# Shaping a nanobody against a cyanovirin-N domain

The target is a cyanovirin-N domain-containing protein from Eurotiales: MSFHTSCQDIHIVHEDGSTMLCCVARDRHGEFHHRKIRLDQHIGNTDGWFIWGGENFTDSASDVRLEMTEHGPKLVANLRTRDGGSRGLQGIMLSDKIANEDGRLRFLGA

The starting binder is a nanobody of 114 residues: QVQLVESGGGLVQAEGSLRLSCLVSGDTFSYALLGWYRQAPGKQREFVARIFGSGITHYADSVRGRFTISKDNSKKTLYLQMGSLQPEDTAVYYCRLSYFDTYWGQGTQVTVSS

A model of the two together, with the target as the first chain:
């Protein structure tokens, strides 16, 4: 279920106003494929917190990056709160809802 | 437009060495997943070695310790140093580049005589 153990070169890029998660994902035959998934289709900002099942977190984020942890890649950013403030750097563990399914990245649902 | 041209194949005696090269055109060489595959007569093409954009390498169990994959980004050239060659290494060797699309070279023959 954790895609970081079956994927190489995990990173993010900014593309078309969105944050893309990119990697080289292993399929069931042991072959590797370049894949990307648009995180803004699945992650949002609710009052300064990351939320799965939301959208467009990038529109209200700054300092967006990945931190590689022992439990997989953690997306981190500063997120604007409802009143315009900040809660400091926030994080969300991508392997909680993103998986490598036979060499393709999948959102597992909120 | 990505083109891959292999070279360095030939006839070699058992326990010998060869170095294969794959010259790659295009701008994706340094980022791409690069690899060597081989196909012996009557067999399916099989994985030999790969090198990721990061430089991490993987090898098939049958060649681990005997073959070394490497690359030179400035020359856009992928290499396979093959040592301790055995007759079962006889095959056409293909280089492969993958960066969202996949491209194959034409192949170079390696023949290991006993």
């Amino acid at each position: 279920m954790s895609f970081h153990t079956s994927c190489q070169d995990i990173h993010i890029v900014h593309e078309d106003g969105s944050t893309m998660l990119c990697c080289v994902a292993r399929d069931r035959h042991g072959e590797f494929h370049h894949r990307k998934i648009r995180l803004d289709q699945h992650i949002g900002n609710t009052d300064g917190w990351f939320i799965w099942g939301g959208e467009n977190f990038t529109d209200s984020a700054s300092d967006v990056r990945l931190e590689m942890t022992e439990h997989g890649p953690k997306l981190v950013a500063n997120l604007r709160t409802r009143d315009g403030g900040s809660r400091g750097l926030q994080g969300i563990m991508l392997s909680d809802k993103i998986a490598n399914e036979d060499g393709r990245l999948r959102f597992l649902g909120a | 437009q990505v083109q891959l041209v292999e070279s360095g194949g030939g006839l070699v005696q058992a326990e010998g060495s060869l170095r294969l090269s794959c010259l790659v055109s295009g701008d994706t060489f340094s980022y791409a997943l690069l690899g060597w595959y081989r196909q012996a007569p009557g067999k399916q093409r099989e994985f030999v070695a790969r090198i990721f954009g990061s430089g991490i390498t993987h090898y098939a169990d049958s060649v681990r310790g005997r073959f070394t994959i490497s690359k030179d980004n400035s020359k856009k050239t992928l290499y396979l140093q093959m040592g301790s060659l055995q007759p079962e290494d006889t095959a056409v060797y293909y280089c492969r580049l993958s960066y969202f699309d996949t491209y194959w070279g034409q192949g170079t023959q390696v023949t290991v005589s006993s």

The site considered here comprises the target's loop residues Gln8 and Asp9 and its strand residues His11, Val24, Arg26 and Gly30 through Lys36. All structures are computed, so every effect on binding is a prediction, not a measurement.

Replacements are made in the nanobody's binding loops, CDR1 to CDR3, and residues are numbered sequentially along each chain. Each design is compared with its parent, the best sequence so far. The first parent is the starting nanobody, which has no reliably modeled position on the target.

## The three binding loops

Design 1, Tyr31Asp + Arg50Met + Ser98Thr, decreases predicted affinity. It trades a ring for an acid in CDR1, removes a positive charge from CDR2 and adds a methyl group in CDR3. Neither parent nor variant docks reliably, so no contact explains the loss.

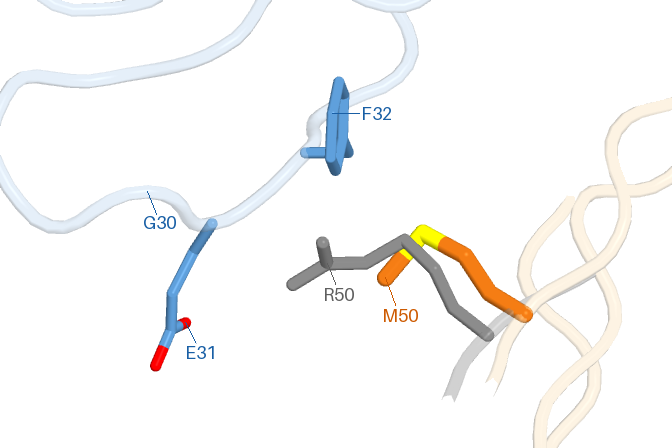
Arg50Met is shown with target Gly30, Glu31 and Phe32, with the old side chain gray, the new one orange and target residues blue. These views use one predicted model apiece and draw its polar contacts as dashes; the text goes by what most predictions agree on, which may be fewer bonds.

Design 2 carries Leu33Ile + Ile56Ser + His58Gln, and predicted affinity decreases. The CDR1 side chain branches closer to the backbone, while CDR2 gives up a hydrophobic group and a ring. The binding orientation remains uncertain.

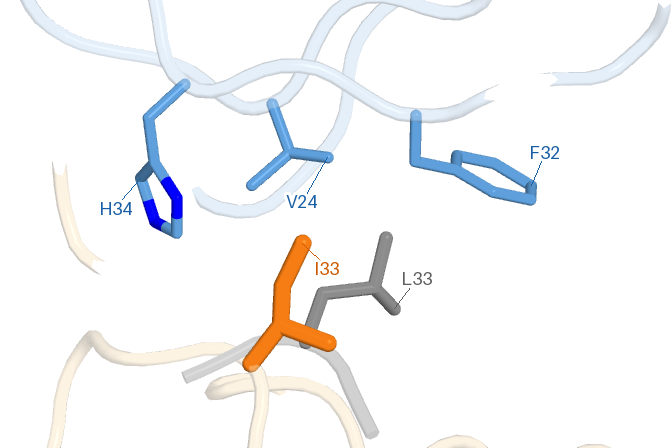
Leu33Ile is shown with target Val24, Phe32 and His34.

With Arg50Thr alone, design 3 also decreases predicted affinity. A long, positive CDR2 side chain becomes short and neutral. Either reach or charge may matter, but no dependable complex is available to distinguish them.

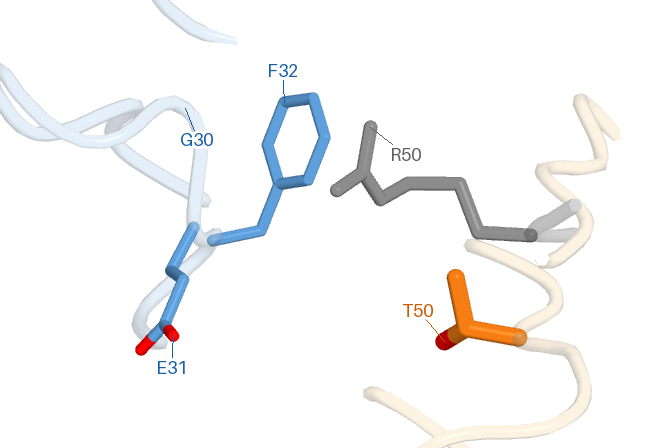
Arg50Thr is shown with target Gly30, Glu31 and Phe32.

Leu33Trp + Phe52Met + Gly53Tyr, in design 4, brings a decrease in predicted affinity. Large rings enter CDR1 and CDR2, and a flexible chain replaces the ring at 52. The added bulk yields no credible docking.

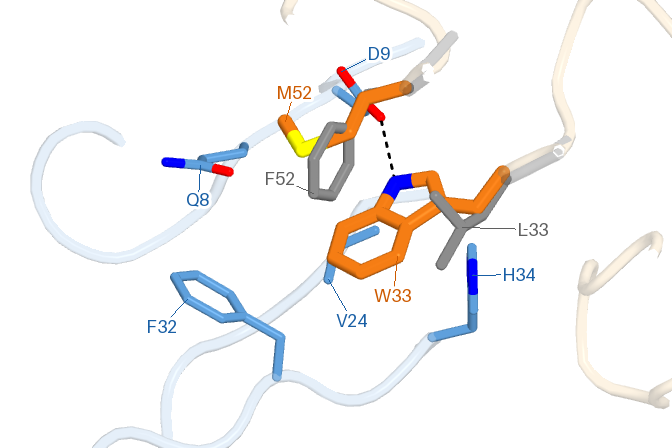
Leu33Trp and Phe52Met are shown with target Gln8, Asp9, Val24, Phe32 and His34, with the old binder overlaid on the new pose.

Design 5 combines Leu33Val + Arg50Asn + Tyr99Trp, and predicted affinity decreases. Side chains shrink in CDR1 and CDR2 while a CDR3 ring grows. The placement is too uncertain to suggest a cause.

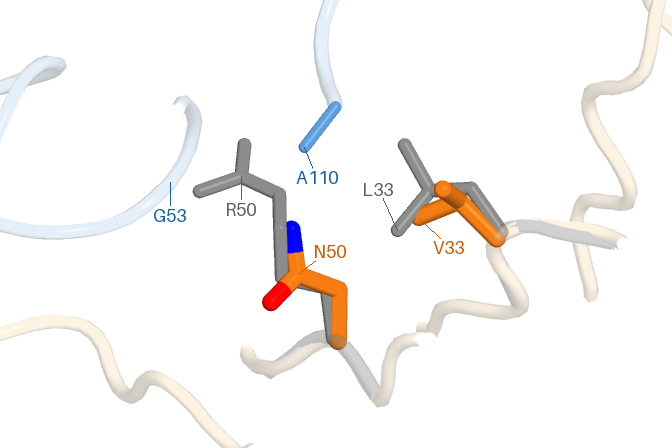
Leu33Val and Arg50Asn are shown with target Gly53 and Ala110, with the old binder overlaid on the new pose.

In design 6, Phe52Ile decreases predicted affinity. This CDR2 position stays hydrophobic but loses its flat ring, which hints that shape or size matters, although there are no trustworthy contacts to confirm it.

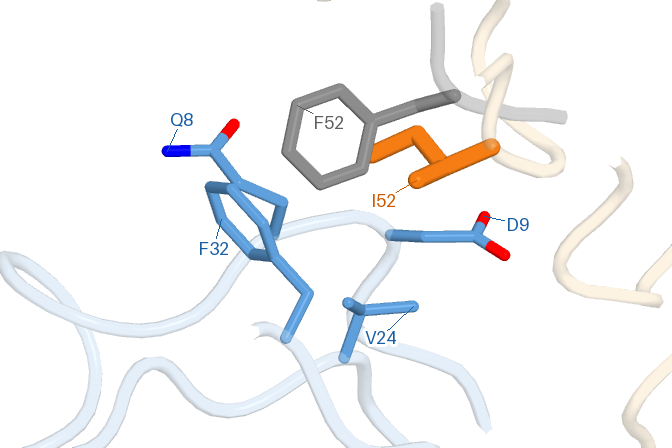
Phe52Ile is shown with target Gln8, Asp9, Val24 and Phe32.

Design 7 makes the single replacement Tyr99Pro, and predicted affinity decreases. Proline removes an aromatic ring and a backbone hydrogen-bond donor and constrains CDR3. With the complex unresolved, any of these could be responsible.

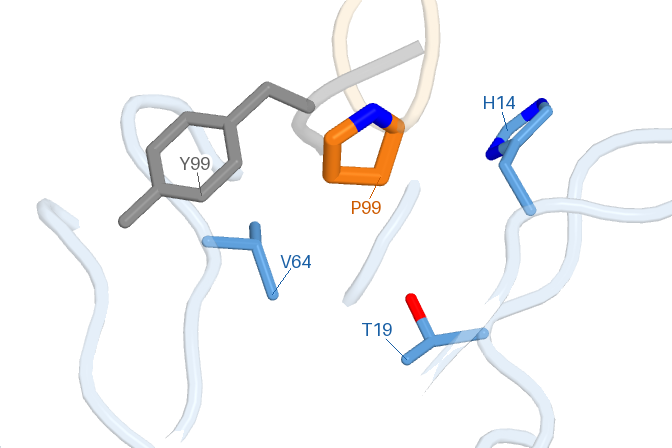
Tyr99Pro is shown with target His14, Thr19 and Val64, with the old binder overlaid on the new pose.

## CDR2 and the neighboring CDR3

Phe52Tyr + Arg96Lys gives design 8 a decrease in predicted affinity. Both replacements are conservative, adding a hydroxyl in CDR2 and keeping a positive charge in CDR3. The model again finds no settled orientation.

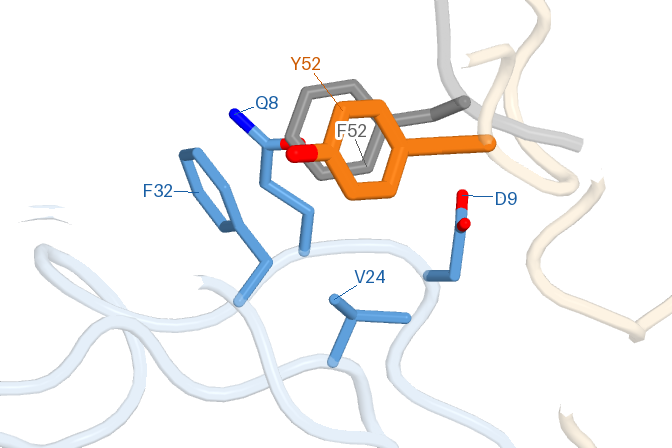
Phe52Tyr is shown with target Gln8, Asp9, Val24 and Phe32.

For design 9, Arg50His + Gly53Lys + Ser54His, predicted affinity decreases. The positive charge in CDR2 effectively moves from 50 to 53, flanked by two new imidazole rings, but no reliable interface emerges.

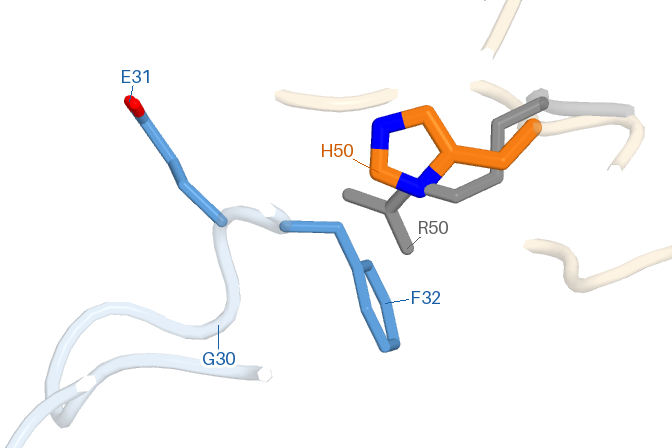
Arg50His is shown with target Gly30, Glu31 and Phe32.

Design 10, Arg50Ile + Ile56Tyr + Arg96Gly, decreases predicted affinity. CDR2 and CDR3 each lose a positive charge, and CDR2 gains a ring. The docking is still undefined, and the starting nanobody remains the parent.

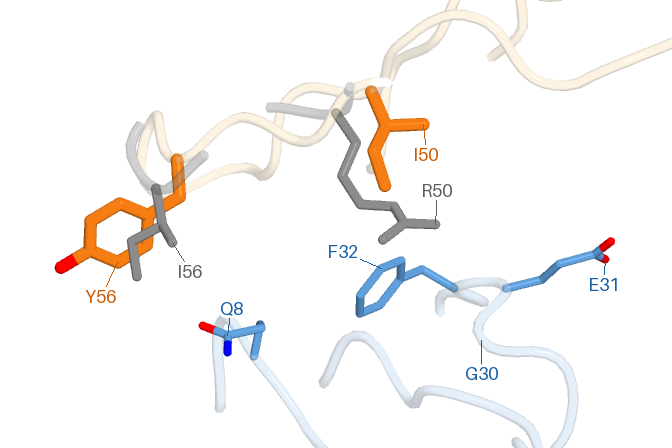
Arg50Ile and Ile56Tyr are shown with target Gln8, Gly30, Glu31 and Phe32.

Design 11 carries Gly53Arg + His58Glu, and predicted affinity increases greatly. The nanobody now takes up a credible position. In CDR2, the backbone of Arg53 hydrogen-bonds to target Asp9, and Glu58 forms a salt bridge with target Arg26. Each new charge lies near an opposite one, which plausibly helps fix the orientation, although their separate contributions are unknown. This design becomes the parent.

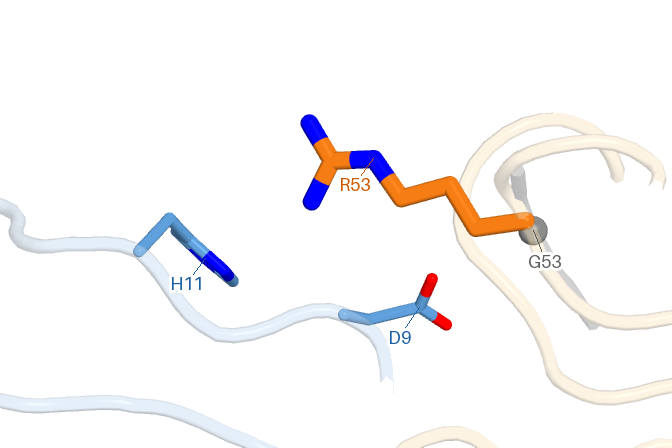
Gly53Arg is shown with target Asp9 and His11.

With Arg50Gly + Ser54Thr + Ser98Asn, design 12 decreases predicted affinity sharply, and the defined binding mode disappears. In the parent, Arg50 pairs with target Glu31 and rests against target Phe32, despite the nearby positive charge of target Arg26. Glycine can do neither. Ser54 and Ser98 only graze target Asp9 and His34, respectively, so losing the arginine is the likeliest cause, though it is not isolated.

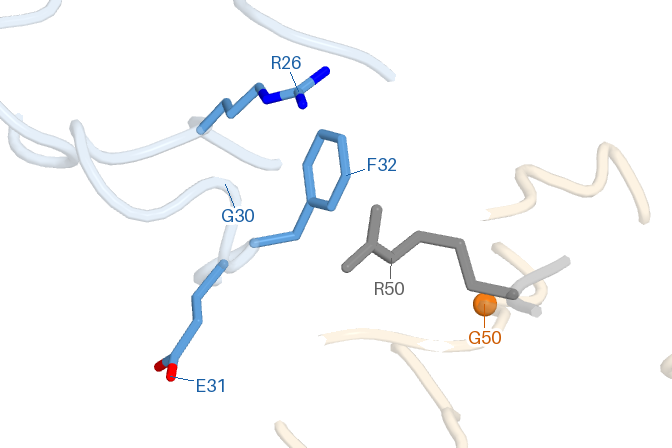
Arg50Gly is shown with target Arg26, Gly30, Glu31 and Phe32.

Arg50Lys + Phe52Tyr + Tyr99Ser, in design 13, produces a large decrease in predicted affinity. Reliable docking is again lost. Lysine keeps the charge at 50 but lacks arginine's flat guanidinium group. The parent's Phe52 lies against target Gln8, Val24 and Phe32, where an extra hydroxyl may fit poorly, and serine cannot reproduce the packing of Tyr99 against target His34. Any of the three could contribute.

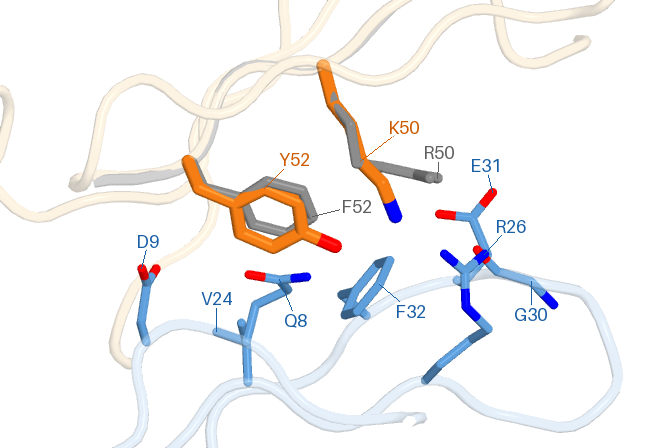
Phe52Tyr and Arg50Lys are shown with target Gln8, Asp9, Val24, Arg26 and Gly30 through Phe32, with the variant overlaid on the earlier design's pose.

Design 14 combines Arg50Thr + Arg53Tyr + Tyr99Gly, and predicted affinity decreases steeply. The positive charges facing target Glu31 and Asp9 are both removed, along with the ring against target His34. Weakening three areas at once probably explains why the nanobody no longer settles in place.

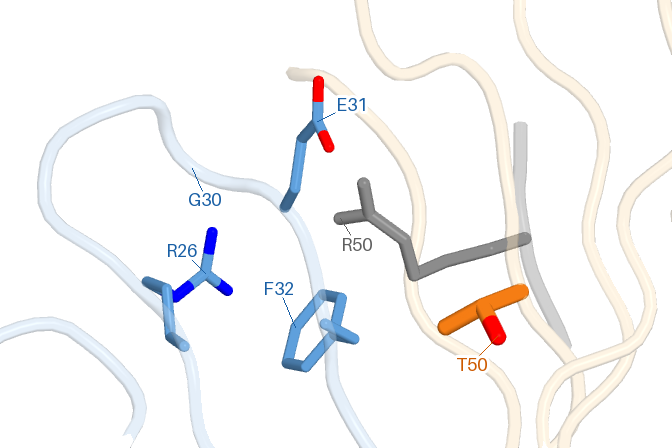
Arg50Thr is shown with target Arg26, Gly30, Glu31 and Phe32.

In design 15, Ser54Thr increases predicted affinity. Serine only brushes target Asp9, whereas threonine, larger by a methyl group, packs against it. Next door, the nanobody's Arg53 exchanges its backbone hydrogen bond for a salt bridge with Asp9. The closer fit and the charge pair probably both help. This replacement was also present in design 12, which shows how a useful change can be hidden by its companions. Design 15 becomes the parent.

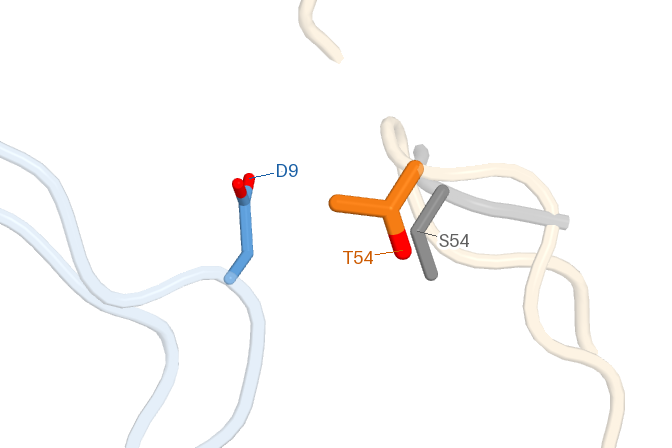
Ser54Thr is shown with target Asp9.

## The loops along the target's strands

Design 16 introduces Ser98Glu, and predicted affinity decreases. Where this CDR3 serine had only marginal contact with target His34, glutamate packs against target His33 and hydrogen-bonds to His34 through its own backbone. These added contacts do not explain the loss. One possibility is that the carboxylate is partly shielded from water without gaining a partner.

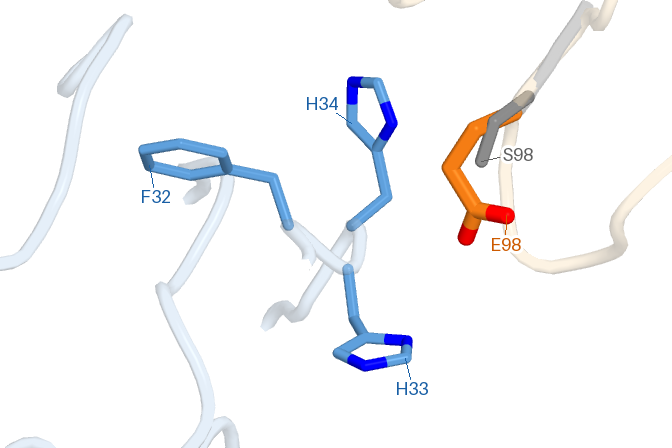
Ser98Glu is shown with target Phe32, His33 and His34.

Thr54His + Ser98Leu gives design 17 a large decrease in predicted affinity. Leu98 gains packing against target Phe32 and His33, but His54 makes only glancing contact with target Asp9, and the salt bridge from the nanobody's Arg53 is lost. Disruption around Asp9 would be consistent with design 15, although leucine may carry a cost of its own.

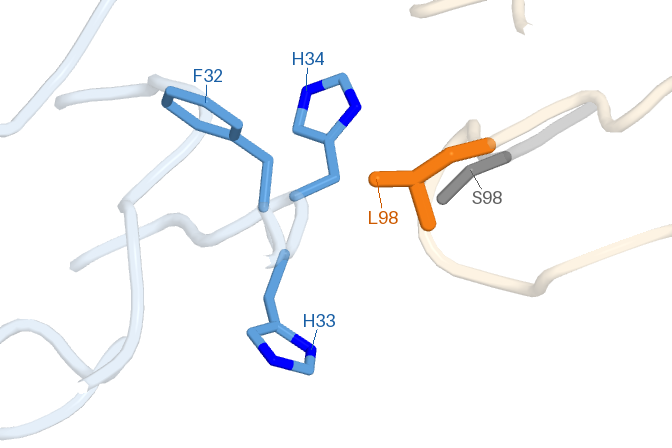
Ser98Leu is shown with target Phe32, His33 and His34.

For design 18, Arg53Thr + Glu58Gln + Arg96Met, predicted affinity decreases markedly. The parent's salt bridges from Arg53 to target Asp9, Glu58 to target Arg26 and Arg96 to target Glu31 all lose their nanobody charge, and no dependable complex remains. The result suggests that these pairs matter collectively, without ranking them.

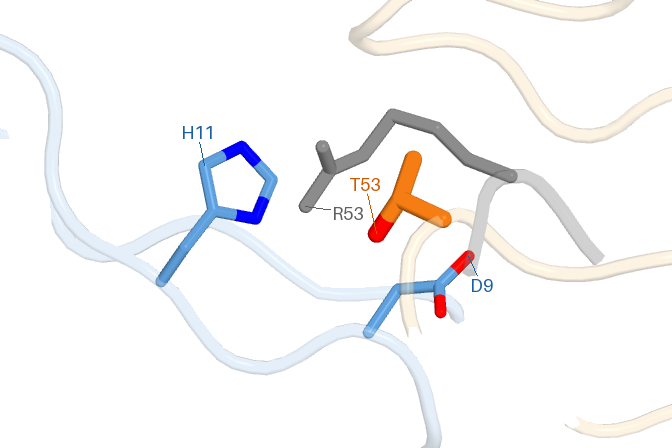
Arg53Thr is shown with target Asp9 and His11.

Design 19 carries Tyr31Ser + Leu33Thr + Ser98Glu, and predicted affinity increases. In CDR1, Tyr31 only grazed target His34, whereas Ser31 hydrogen-bonds to it through the nanobody backbone. Thr33 gives up leucine's packing against target Phe32 and lightly touches target Val24 and His34. The nanobody's Phe52 also loses its packing against Val24.

Glu98 now lies against target His33 and His34. It has the backbone hydrogen bond seen in design 16, and its side chain also bonds to both the backbone and the ring of His34. Since Ser98Glu alone was unfavorable, the smaller CDR1 residues may make room for glutamate to find these partners. The gain belongs to the combination, and all three replacements are kept.

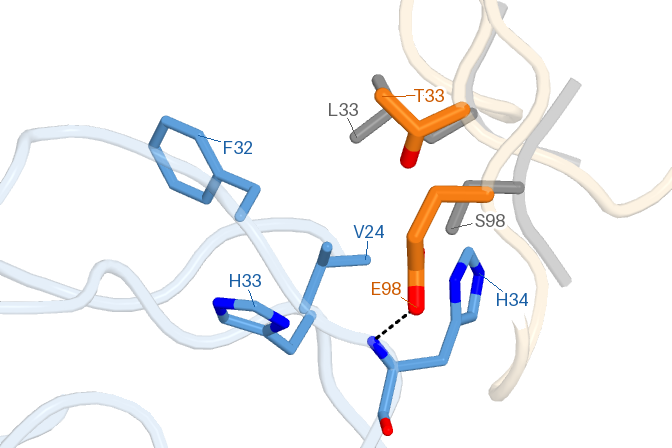
Ser98Glu and Leu33Thr are shown with target Val24, Phe32, His33 and His34.

## The complete interface

Design 19 is the best overall, differing from the start by Tyr31Ser + Leu33Thr + Gly53Arg + Ser54Thr + His58Glu + Ser98Glu. Its predicted affinity is far higher, and its interface is modeled with moderate confidence.

The final sequence is: QVQLVESGGGLVQAEGSLRLSCLVSGDTFSSATLGWYRQAPGKQREFVARIFRTGITEYADSVRGRFTISKDNSKKTLYLQMGSLQPEDTAVYYCRLEYFDTYWGQGTQVTVSS

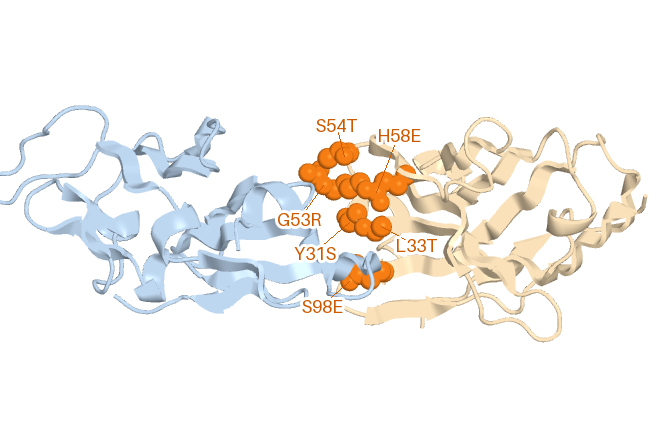
The whole final complex is shown with the target pale blue, the binder pale orange and the side chains that differ from the start as orange spheres.

The predictions favor a binder that complements three target charges. Target Asp9 takes Arg53, with a compact Thr54 packed alongside, and target Arg26 takes Glu58. Target Glu31 pairs with Arg50 and Arg96 and accepts a hydrogen bond from the framework residue Tyr37. Arg50 also bonds to the backbone of target Gly30 and lies against target Phe32.

Aromatic side chains supply much of the packing: Phe52 against target Gln8 and Phe32, Tyr99 against target His34, and Phe100 along target His34, Arg35 and Lys36. His34 is also a focus of hydrogen bonding, from Ser31 and Glu98, with the glutamate favored only in the company of the small, polar Ser31 and Thr33.

The predictions argue against neutralizing the salt-bridging residues, replacing Arg50, giving up the rings at 52 and 99, or putting a bulky residue at 54, though much of this evidence comes from combined replacements. They also argue against adding contacts at 98 without regard to CDR1, because the same side chain can be a liability in one setting and part of a better modeled interface in another.